# Designing a nanobody against a DUF2147 domain-containing protein

Target, a DUF2147 domain-containing protein from Rhodobacterales: MKPRAHSWAYAAFLICGVLYGGSAEAQAQSLAEALAGDWVGTGTLANGYEAVPQTGRCRVEIAQGEDKAVLDITGTCAIPSGRSRFALRAVLDGDNRVRAAARANGVEGTTQYAGTVTRTGLDIVSRAPIILDDAQFQSRFVIKLPAKNAFRMLHWLQPADAASARQTLAMDFQRKQGMP

Starting nanobody, numbered sequentially along the chain: QVQLVESGGGSVQAGGSLRLSCAASGRTISAYDMAWFRQAPGKERENVAVISSSGGSTYYAESVKGRFTISRDNAKNTVYLQMNSLKPEDTAVYYCAAVLLSGGTAVKPSEVWYWGQGTQVTVSS

Structure prediction before any mutation:
């Protein structure tokens, strides 16, 4: 006769397995859901590797796709010396991995990225050199989500022939209140 | 991972039509911009059409404009290429491709994340 302890252990295992069946997709979906919306940011932006960082503002819209592990990020940033526009799509592939592609003014073509994602952020690096101002760079994006209504976006450029990376973007975002 | 499988290729006389299909599996294609490429013998693979993830915008190479139509059905996880007024110059292996972000312009092979196996299209005089 199967003991009741065996039945309870099996049932408890199944229930725990379902409850703890959280996956890299669940973590990614949590991040995508937390980031969705309209955001206003302030911080520093250098409009190129050689540019001195300036205080600037960004407006960013983040949309979650029908596939809830997909993010579409569009933004416009302004500094005294100019404006930058960018678009990024990130797709979460499971196992805490992310693939992304981005376009930005001043950069040739569409840049492909790969990296890692958790419920609190993502960290992606360009898969091939990008061309900006007739030079080649590695590009790295980081998003940190320390709170429900705040996130930080960081970007670095590293020249193909130099050891040092330079931070070209450091923006702190808050949700935009009273959006029309 | 996304797997892409093309079908609908074959032989047709000049002036005829073919419809290619690309069935995707593994993940929904709703996250991807989708493209068709072709490669004729001795030539490099070239992008002939692109469709955005929503289906809201398209791009066509000049050599196929007005003759080819790309479409998608995200519910069926499938992309199509309707090819009309076919010419012998359209003879090639046709590849379905998935791209994260096309920007509404031609896609380079280096921007492709997933390729199909290809299907042969032969247009005879």

All structures and binding outcomes here are computed predictions, with no experiment behind them.

## Design 1

What happens when the starting binder takes A31Y in CDR1 and S110Y in CDR3?

Result: The modelled interaction gets weaker. Binder A31 rested against target V70 and made a backbone hydrogen bond to target R89, while binder S110 only grazed target Q112. The variant has no reliable pose. Tyrosine may be too bulky at position 31, though either change could be responsible. The starting binder remains the current lead.

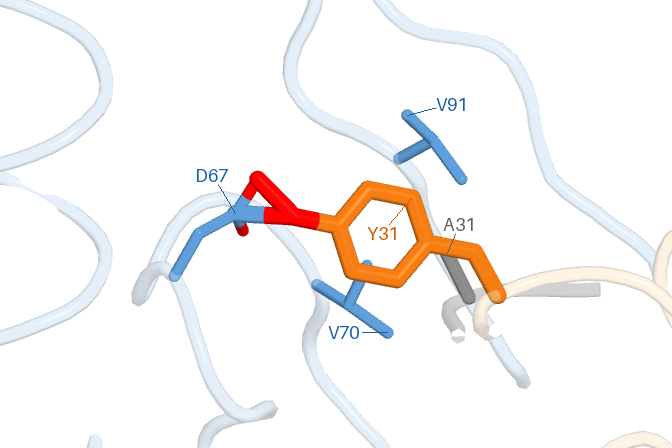
A31Y near target D67, V70 and V91, with the old side chain gray, the new one orange and target residues blue. Each close-up shows one of several predicted models, with close polar atoms joined by dashes; the text goes by what most predictions agree on, which may be fewer bonds.

## Design 2

How do L101I and E111Q, both in CDR3, affect the binder?

Result: The predicted effect is negative. Binder L101 lay against target A101, A102 and R103, and binder E111 hydrogen-bonded to the backbone of target T110. The variant cannot be placed with confidence. Isoleucine's branching near the backbone may fit poorly, or the lost negative charge may matter on this arginine-rich surface.

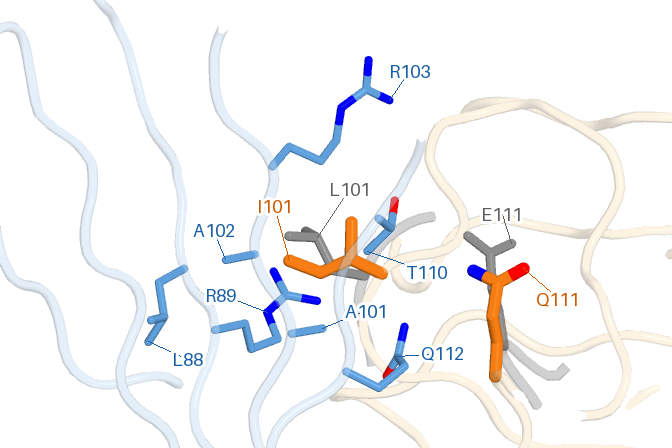
L101I and E111Q with target A101, A102, R103 and T110.

## Design 3

What follows from Y32D in CDR1 and W113D in CDR3?

Result: This design is predicted to bind far worse. Binder W113 leaned on target R99 and R127 and hydrogen-bonded to Q112, while binder Y32 brushed target R89 and V91. No dependable pose emerges. Aspartate complements arginine in charge, but probably cannot replace the broad packing surface of an aromatic ring.

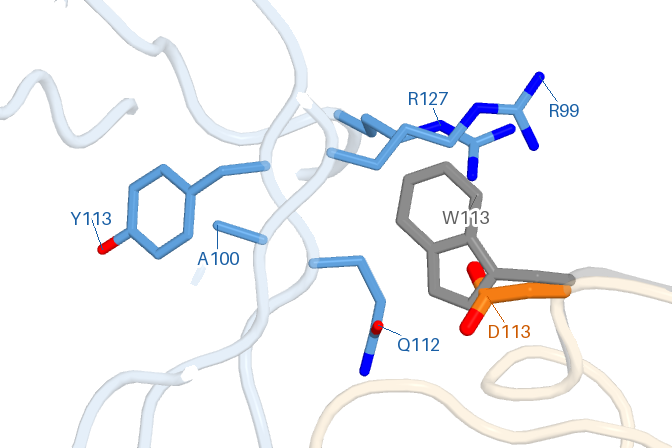
W113D, overlaid on the earlier pose, with target R99, Q112 and R127.

## Design 4

How does the binder fare with T28H in CDR1 plus L101F and S102R in CDR3?

Result: The modelled interaction gets much stronger, making this the current lead. Binder T28 touched target D67; histidine adds a hydrogen bond to it and reaches target V91 and D93. Binder F101 extends beyond leucine's patch onto target A87, L88, R89 and T110. Binder R102 turns serine's glancing contact with target T110 into packing and a hydrogen bond, despite the like charge of target R103 nearby.

Elsewhere, binder R27 moves its salt bridge from target D67 to E25, binder L100 moves its backbone hydrogen bond from target R89 to Q112, and binder D33 loses its salt bridge to target R89. Wider coverage by larger side chains plausibly explains the gain, but no single change can take the credit.

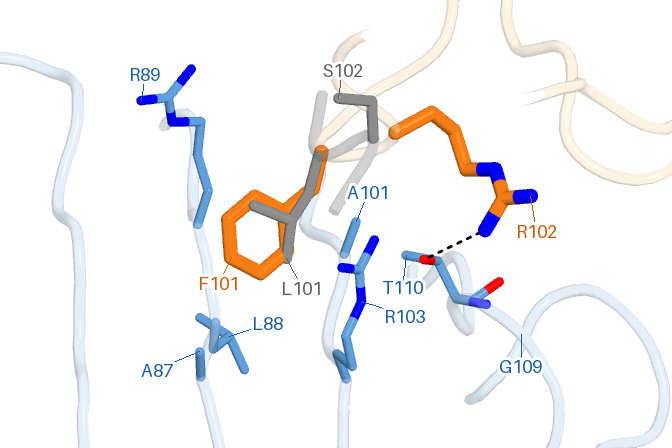
L101F and S102R with target A87, L88, R89, R103 and T110.

## Design 5

What do R27Y in CDR1 and L100V and R102K in CDR3 do to the current lead?

Result: The predicted effect is strongly negative. Binder R27 paired with target E25, binder L100 sat against target V91, R99 and A100, and binder R102 hydrogen-bonded to target T110. The new pose is uncertain. Valine and lysine preserve the general chemistry, but may lack the reach or shape of the residues they replace.

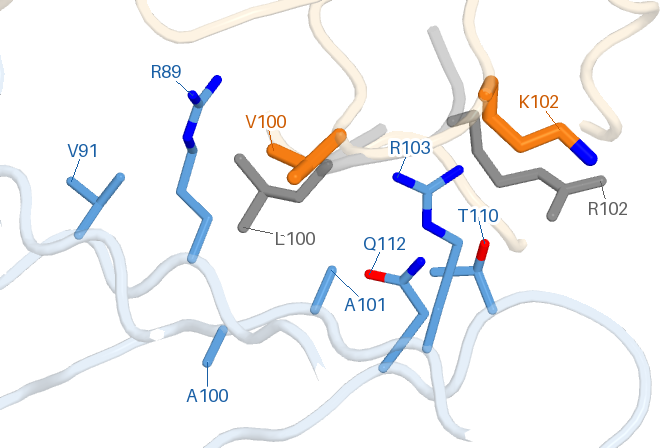
L100V and R102K with target V91, A100, R103 and T110.

## Design 6

What is the effect of S53K in CDR2 with V99H in CDR3?

Result: The modelled interaction gets much weaker. Binder S53 hydrogen-bonded to target R89, and binder V99 skimmed target Q112. There is no trustworthy pose to inspect, but lysine would bring a long, positive side chain toward an arginine, a plausible source of crowding and repulsion.

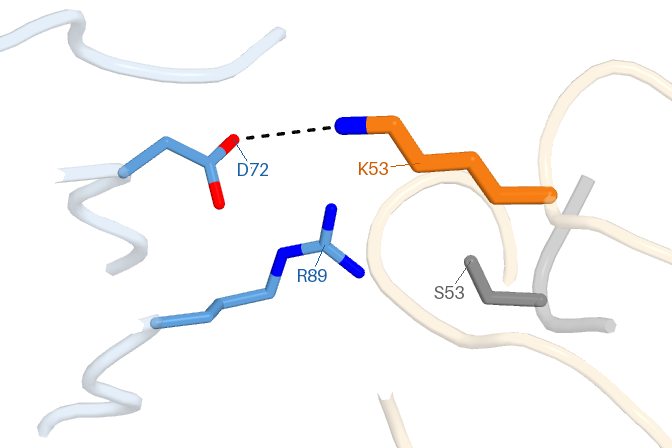
S53K with target D72 and R89.

## Design 7

How does a design combining R27L, S53G and V112I, one change in each CDR, compare?

Result: It is predicted to bind far worse than the current lead and finds no convincing pose. Leucine cannot form binder R27's salt bridge to target E25, and glycine lacks the hydroxyl of binder S53, which hydrogen-bonded to target R89. Binder V112 hardly met target R127. Glycine may also loosen CDR2, though the three effects cannot be separated.

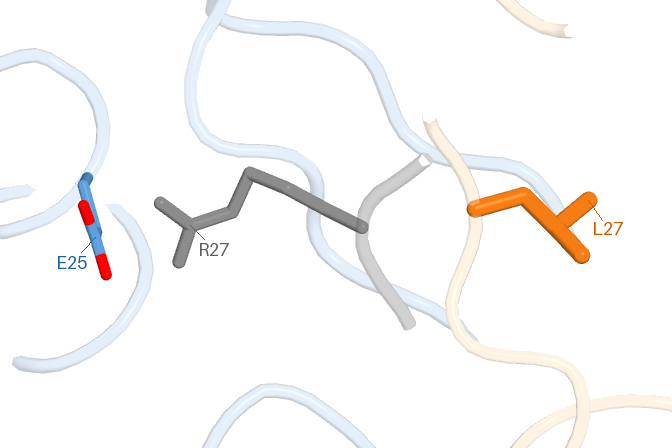
R27L, overlaid on the earlier pose, with target E25.

## Design 8

What comes of Y32L in CDR1 with L100V and Y114I in CDR3?

Result: The predicted effect is negative, and the binder shifts on the target. Binder L32 meets target V91, where tyrosine only grazed R99. Binder V100 contacts target R89, R99, A100 and A101, but lacks leucine's contact with V91 and backbone bond to Q112. Binder I114 makes no lasting contact, giving up tyrosine's hydrogen bond to target R99, and binder H28 lets go of target D67. These losses apparently outweigh the new contacts.

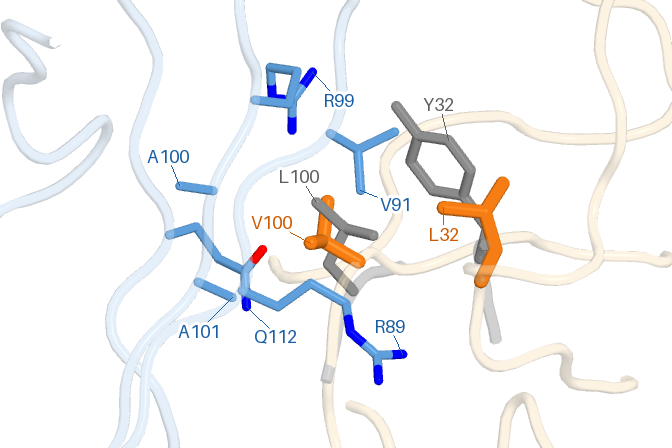
L100V and Y32L with target R89, V91, R99 and Q112.

## Design 9

What if H28T and R102S restore two starting residues while W113D is added?

Result: The modelled interaction gets much weaker, with no reliable pose. Binder H28 and R102 hydrogen-bonded to target D67 and T110, respectively, while binder W113 covered target R99, Y113, A114 and R127. Both designs containing W113D fall sharply, suggesting that the ring matters, although neither tests it alone.

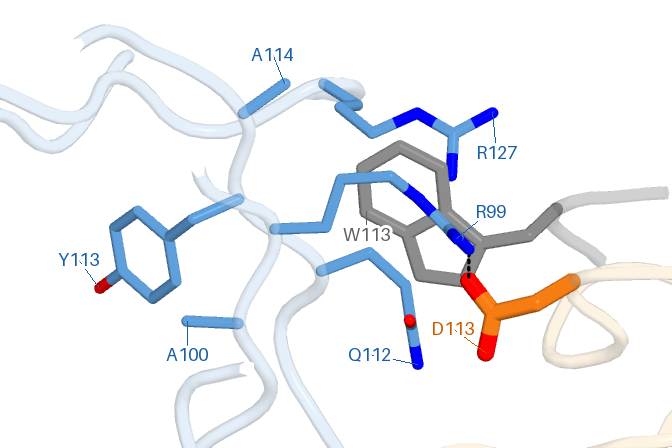
W113D with target R99, Q112, Y113, A114 and R127.

## Design 10

How does the current lead respond to R27H in CDR1 and V112M in CDR3?

Result: The variant is predicted to bind better and becomes the current lead. Binder H27 gives up the salt bridge to target E25 and holds no steady contact, while binder M112, like valine, only brushes target R127. Binder Y32 now settles against target V91, and binder R102 loses its hydrogen bond to target T110. These contacts do not clearly explain the gain, but the salt bridge appears dispensable.

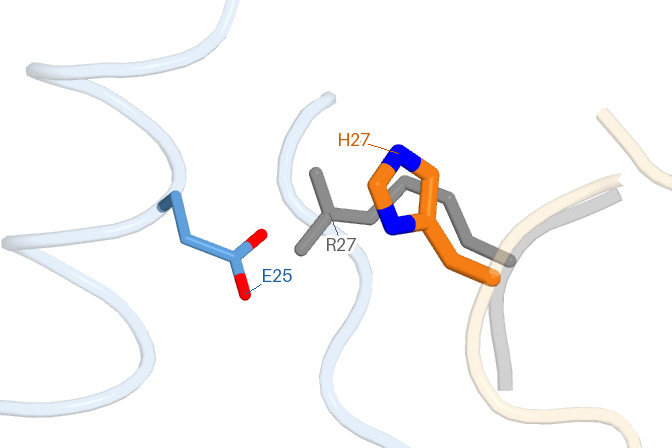
R27H with target E25.

## Design 11

Where do H28T, F101L and W113Y leave the binder?

Result: The predicted effect is about neutral, so the current lead stays. Binder T28 touches target D67 without histidine's hydrogen bond. Binder L101 covers less than phenylalanine but makes backbone hydrogen bonds to target R103 and T110. Binder Y113 keeps most of tryptophan's contacts and adds hydrogen bonds to the backbone of target A100 and Y113. Another aromatic thus seems acceptable at binder position 113, though gains and losses may be cancelling.

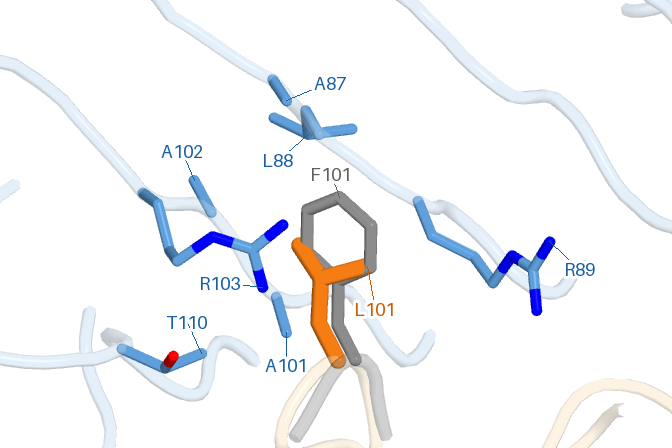
F101L with target A87, L88, R89, A101 and A102.

## Design 12

What do two tyrosines, from A31Y and F101Y, bring?

Result: The design is predicted to bind far worse, and its placement is unresolved. Binder A31 sat against target V70, and binder F101 covered a patch including target A87, L88, A101 and A102. Burying a hydroxyl there could be costly. A31Y also appears in design 1, consistent with limited room at that position.

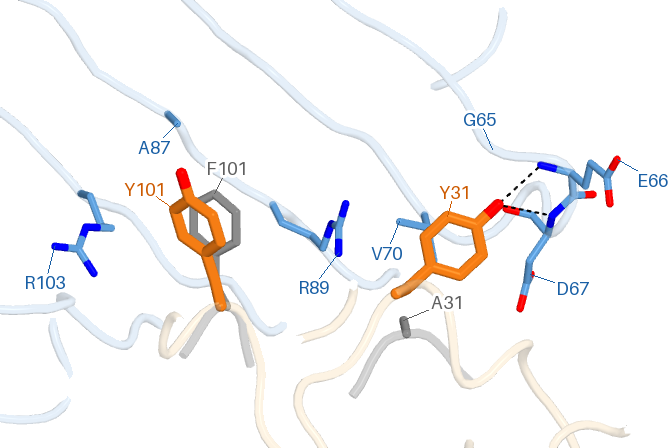
F101Y and A31Y with target D67, V70, A87, R89 and R103.

## Design 13

What happens when F101L is paired with A106P, also in CDR3?

Result: The modelled interaction gets stronger, and this becomes the current lead. Binder L101 keeps contact with target A101, A102 and T110, leaves A87, L88 and R89, and makes its backbone hydrogen bond to T110 instead of R103. Neither alanine nor proline at binder position 106 steadily touches the target. Proline may stiffen the loop in a useful shape, but its contribution is not isolated. Phenylalanine's wider footprint appears unnecessary here.

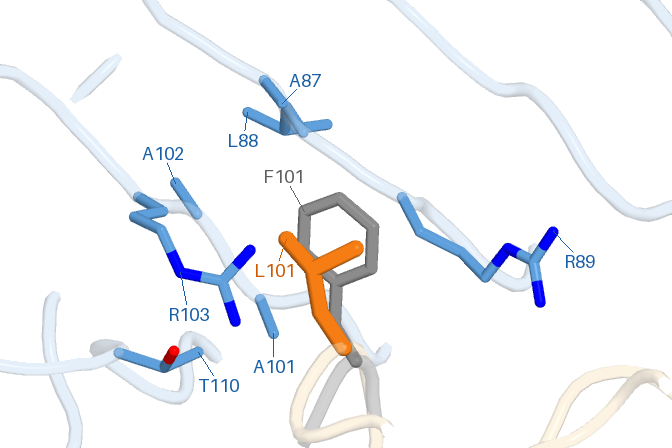
F101L with target A101, A102, R103 and T110.

## Design 14

How do Y32D and L101Q alter the prediction?

Result: Their predicted effect is strongly negative, and no credible pose remains. Binder Y32 rested on target V91, and binder L101 on target A101, A102 and T110. These largely nonpolar contacts probably offer aspartate and glutamine little compensation for shedding their surrounding water.

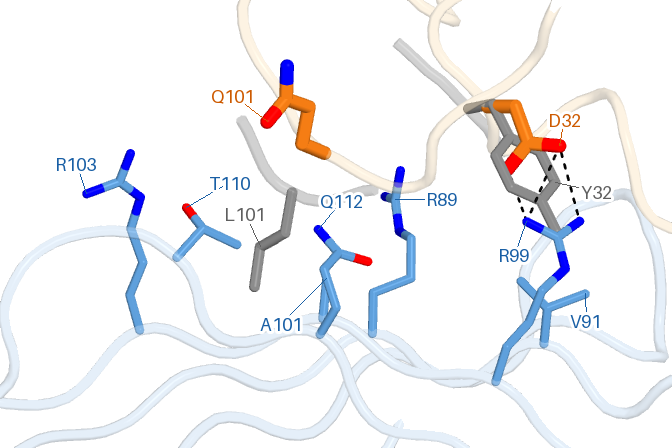
L101Q and Y32D with target V91, A101 and T110.

## Design 15

What about the neighbouring CDR3 changes L100Q and L101R?

Result: The modelled interaction gets much weaker. The binder's two leucines together covered target V91, R99, A100, A101, A102 and T110. The variant cannot be positioned reliably. Polar replacements likely disrupt this hydrophobic packing, and the added positive charge may be repelled by target R89 and R103.

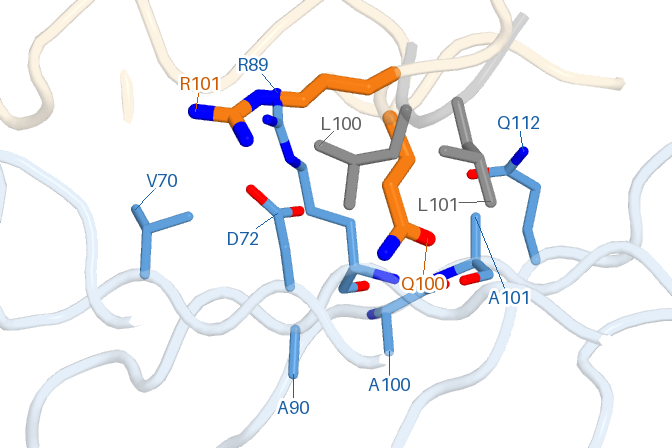
L100Q and L101R, overlaid on the earlier pose, with target R89, A100, A101 and Q112.

## Design 16

How does the binder do with S53L in CDR2 and E111Y in CDR3?

Result: It is predicted to bind far worse, with no well-defined pose. Leucine's side chain cannot reproduce the hydrogen bond from binder S53 to target R89. Binder E111 only skimmed target Q112 and R127, so serine seems the likelier loss, though glutamate's charge could help at a distance.

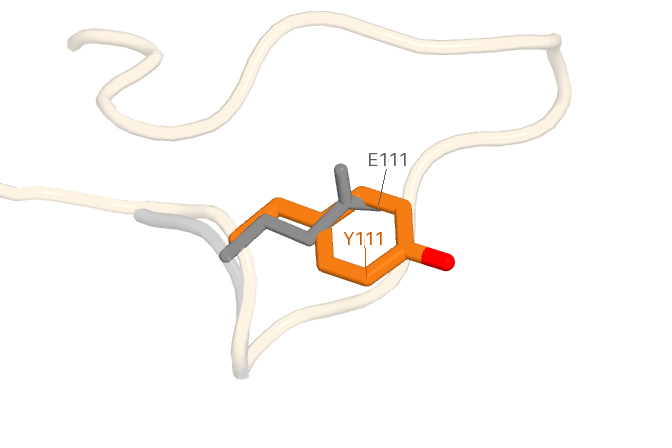
E111Y, overlaid on the earlier pose, with no target residue close enough to draw.

## Design 17

What do two CDR3 arginines, from L100R and Y114R, do?

Result: The predicted effect is strongly negative, so the current lead stands. Binder L100 nestled against target V91, R99 and A100, while binder Y114 lay along target R99 and hydrogen-bonded to it. No dependable pose is found. Both changes would put positive charge near that arginine, plausibly trading packing for repulsion.

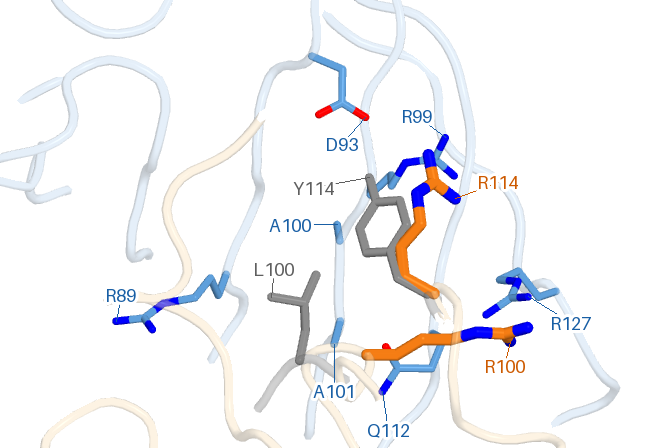
L100R and Y114R with target R89, D93, R99 and A100.

## What this target wants from a binder

The overall best is design 13: QVQLVESGGGSVQAGGSLRLSCAASGHHISAYDMAWFRQAPGKERENVAVISSSGGSTYYAESVKGRFTISRDNAKNTVYLQMNSLKPEDTAVYYCAAVLLRGGTPVKPSEMWYWGQGTQVTVSS

It differs from the start by R27H, T28H, S102R, A106P and V112M, and is predicted to bind far better, with a confidently modelled interface.

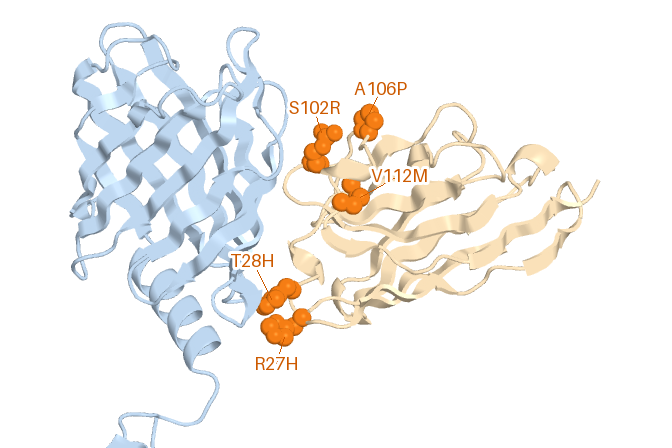
The final complex, with the target pale blue, the binder pale orange and side chains that differ from the start as orange spheres.

The predictions favor hydrophobic and aromatic CDR3 side chains laid across the target's strands. Binder L100 covers target V91, R99 and A100, and leucine or phenylalanine at binder position 101 covers target A101 and A102. Binder W113, for which tyrosine may substitute, spans target R99, Q112, Y113, A114 and R127. Binder Y114 hydrogen-bonds to target R99, and binder R102 rests on target T110.

In the other loops, they favor binder H28 hydrogen-bonding to target D67, a small binder A31 beside target V70, an aromatic binder Y32 against target V91, and a small, polar binder S53 bonding to target R89.

Because the changes always come in groups, these preferences are inferences. The predictions argue against bulk at binder position 31, aspartate at 32 or 113, replacing S53, shortening L100, polar side chains at 100 or 101, and positive charge at 53, 100, 101 or 114, close to the target's arginines.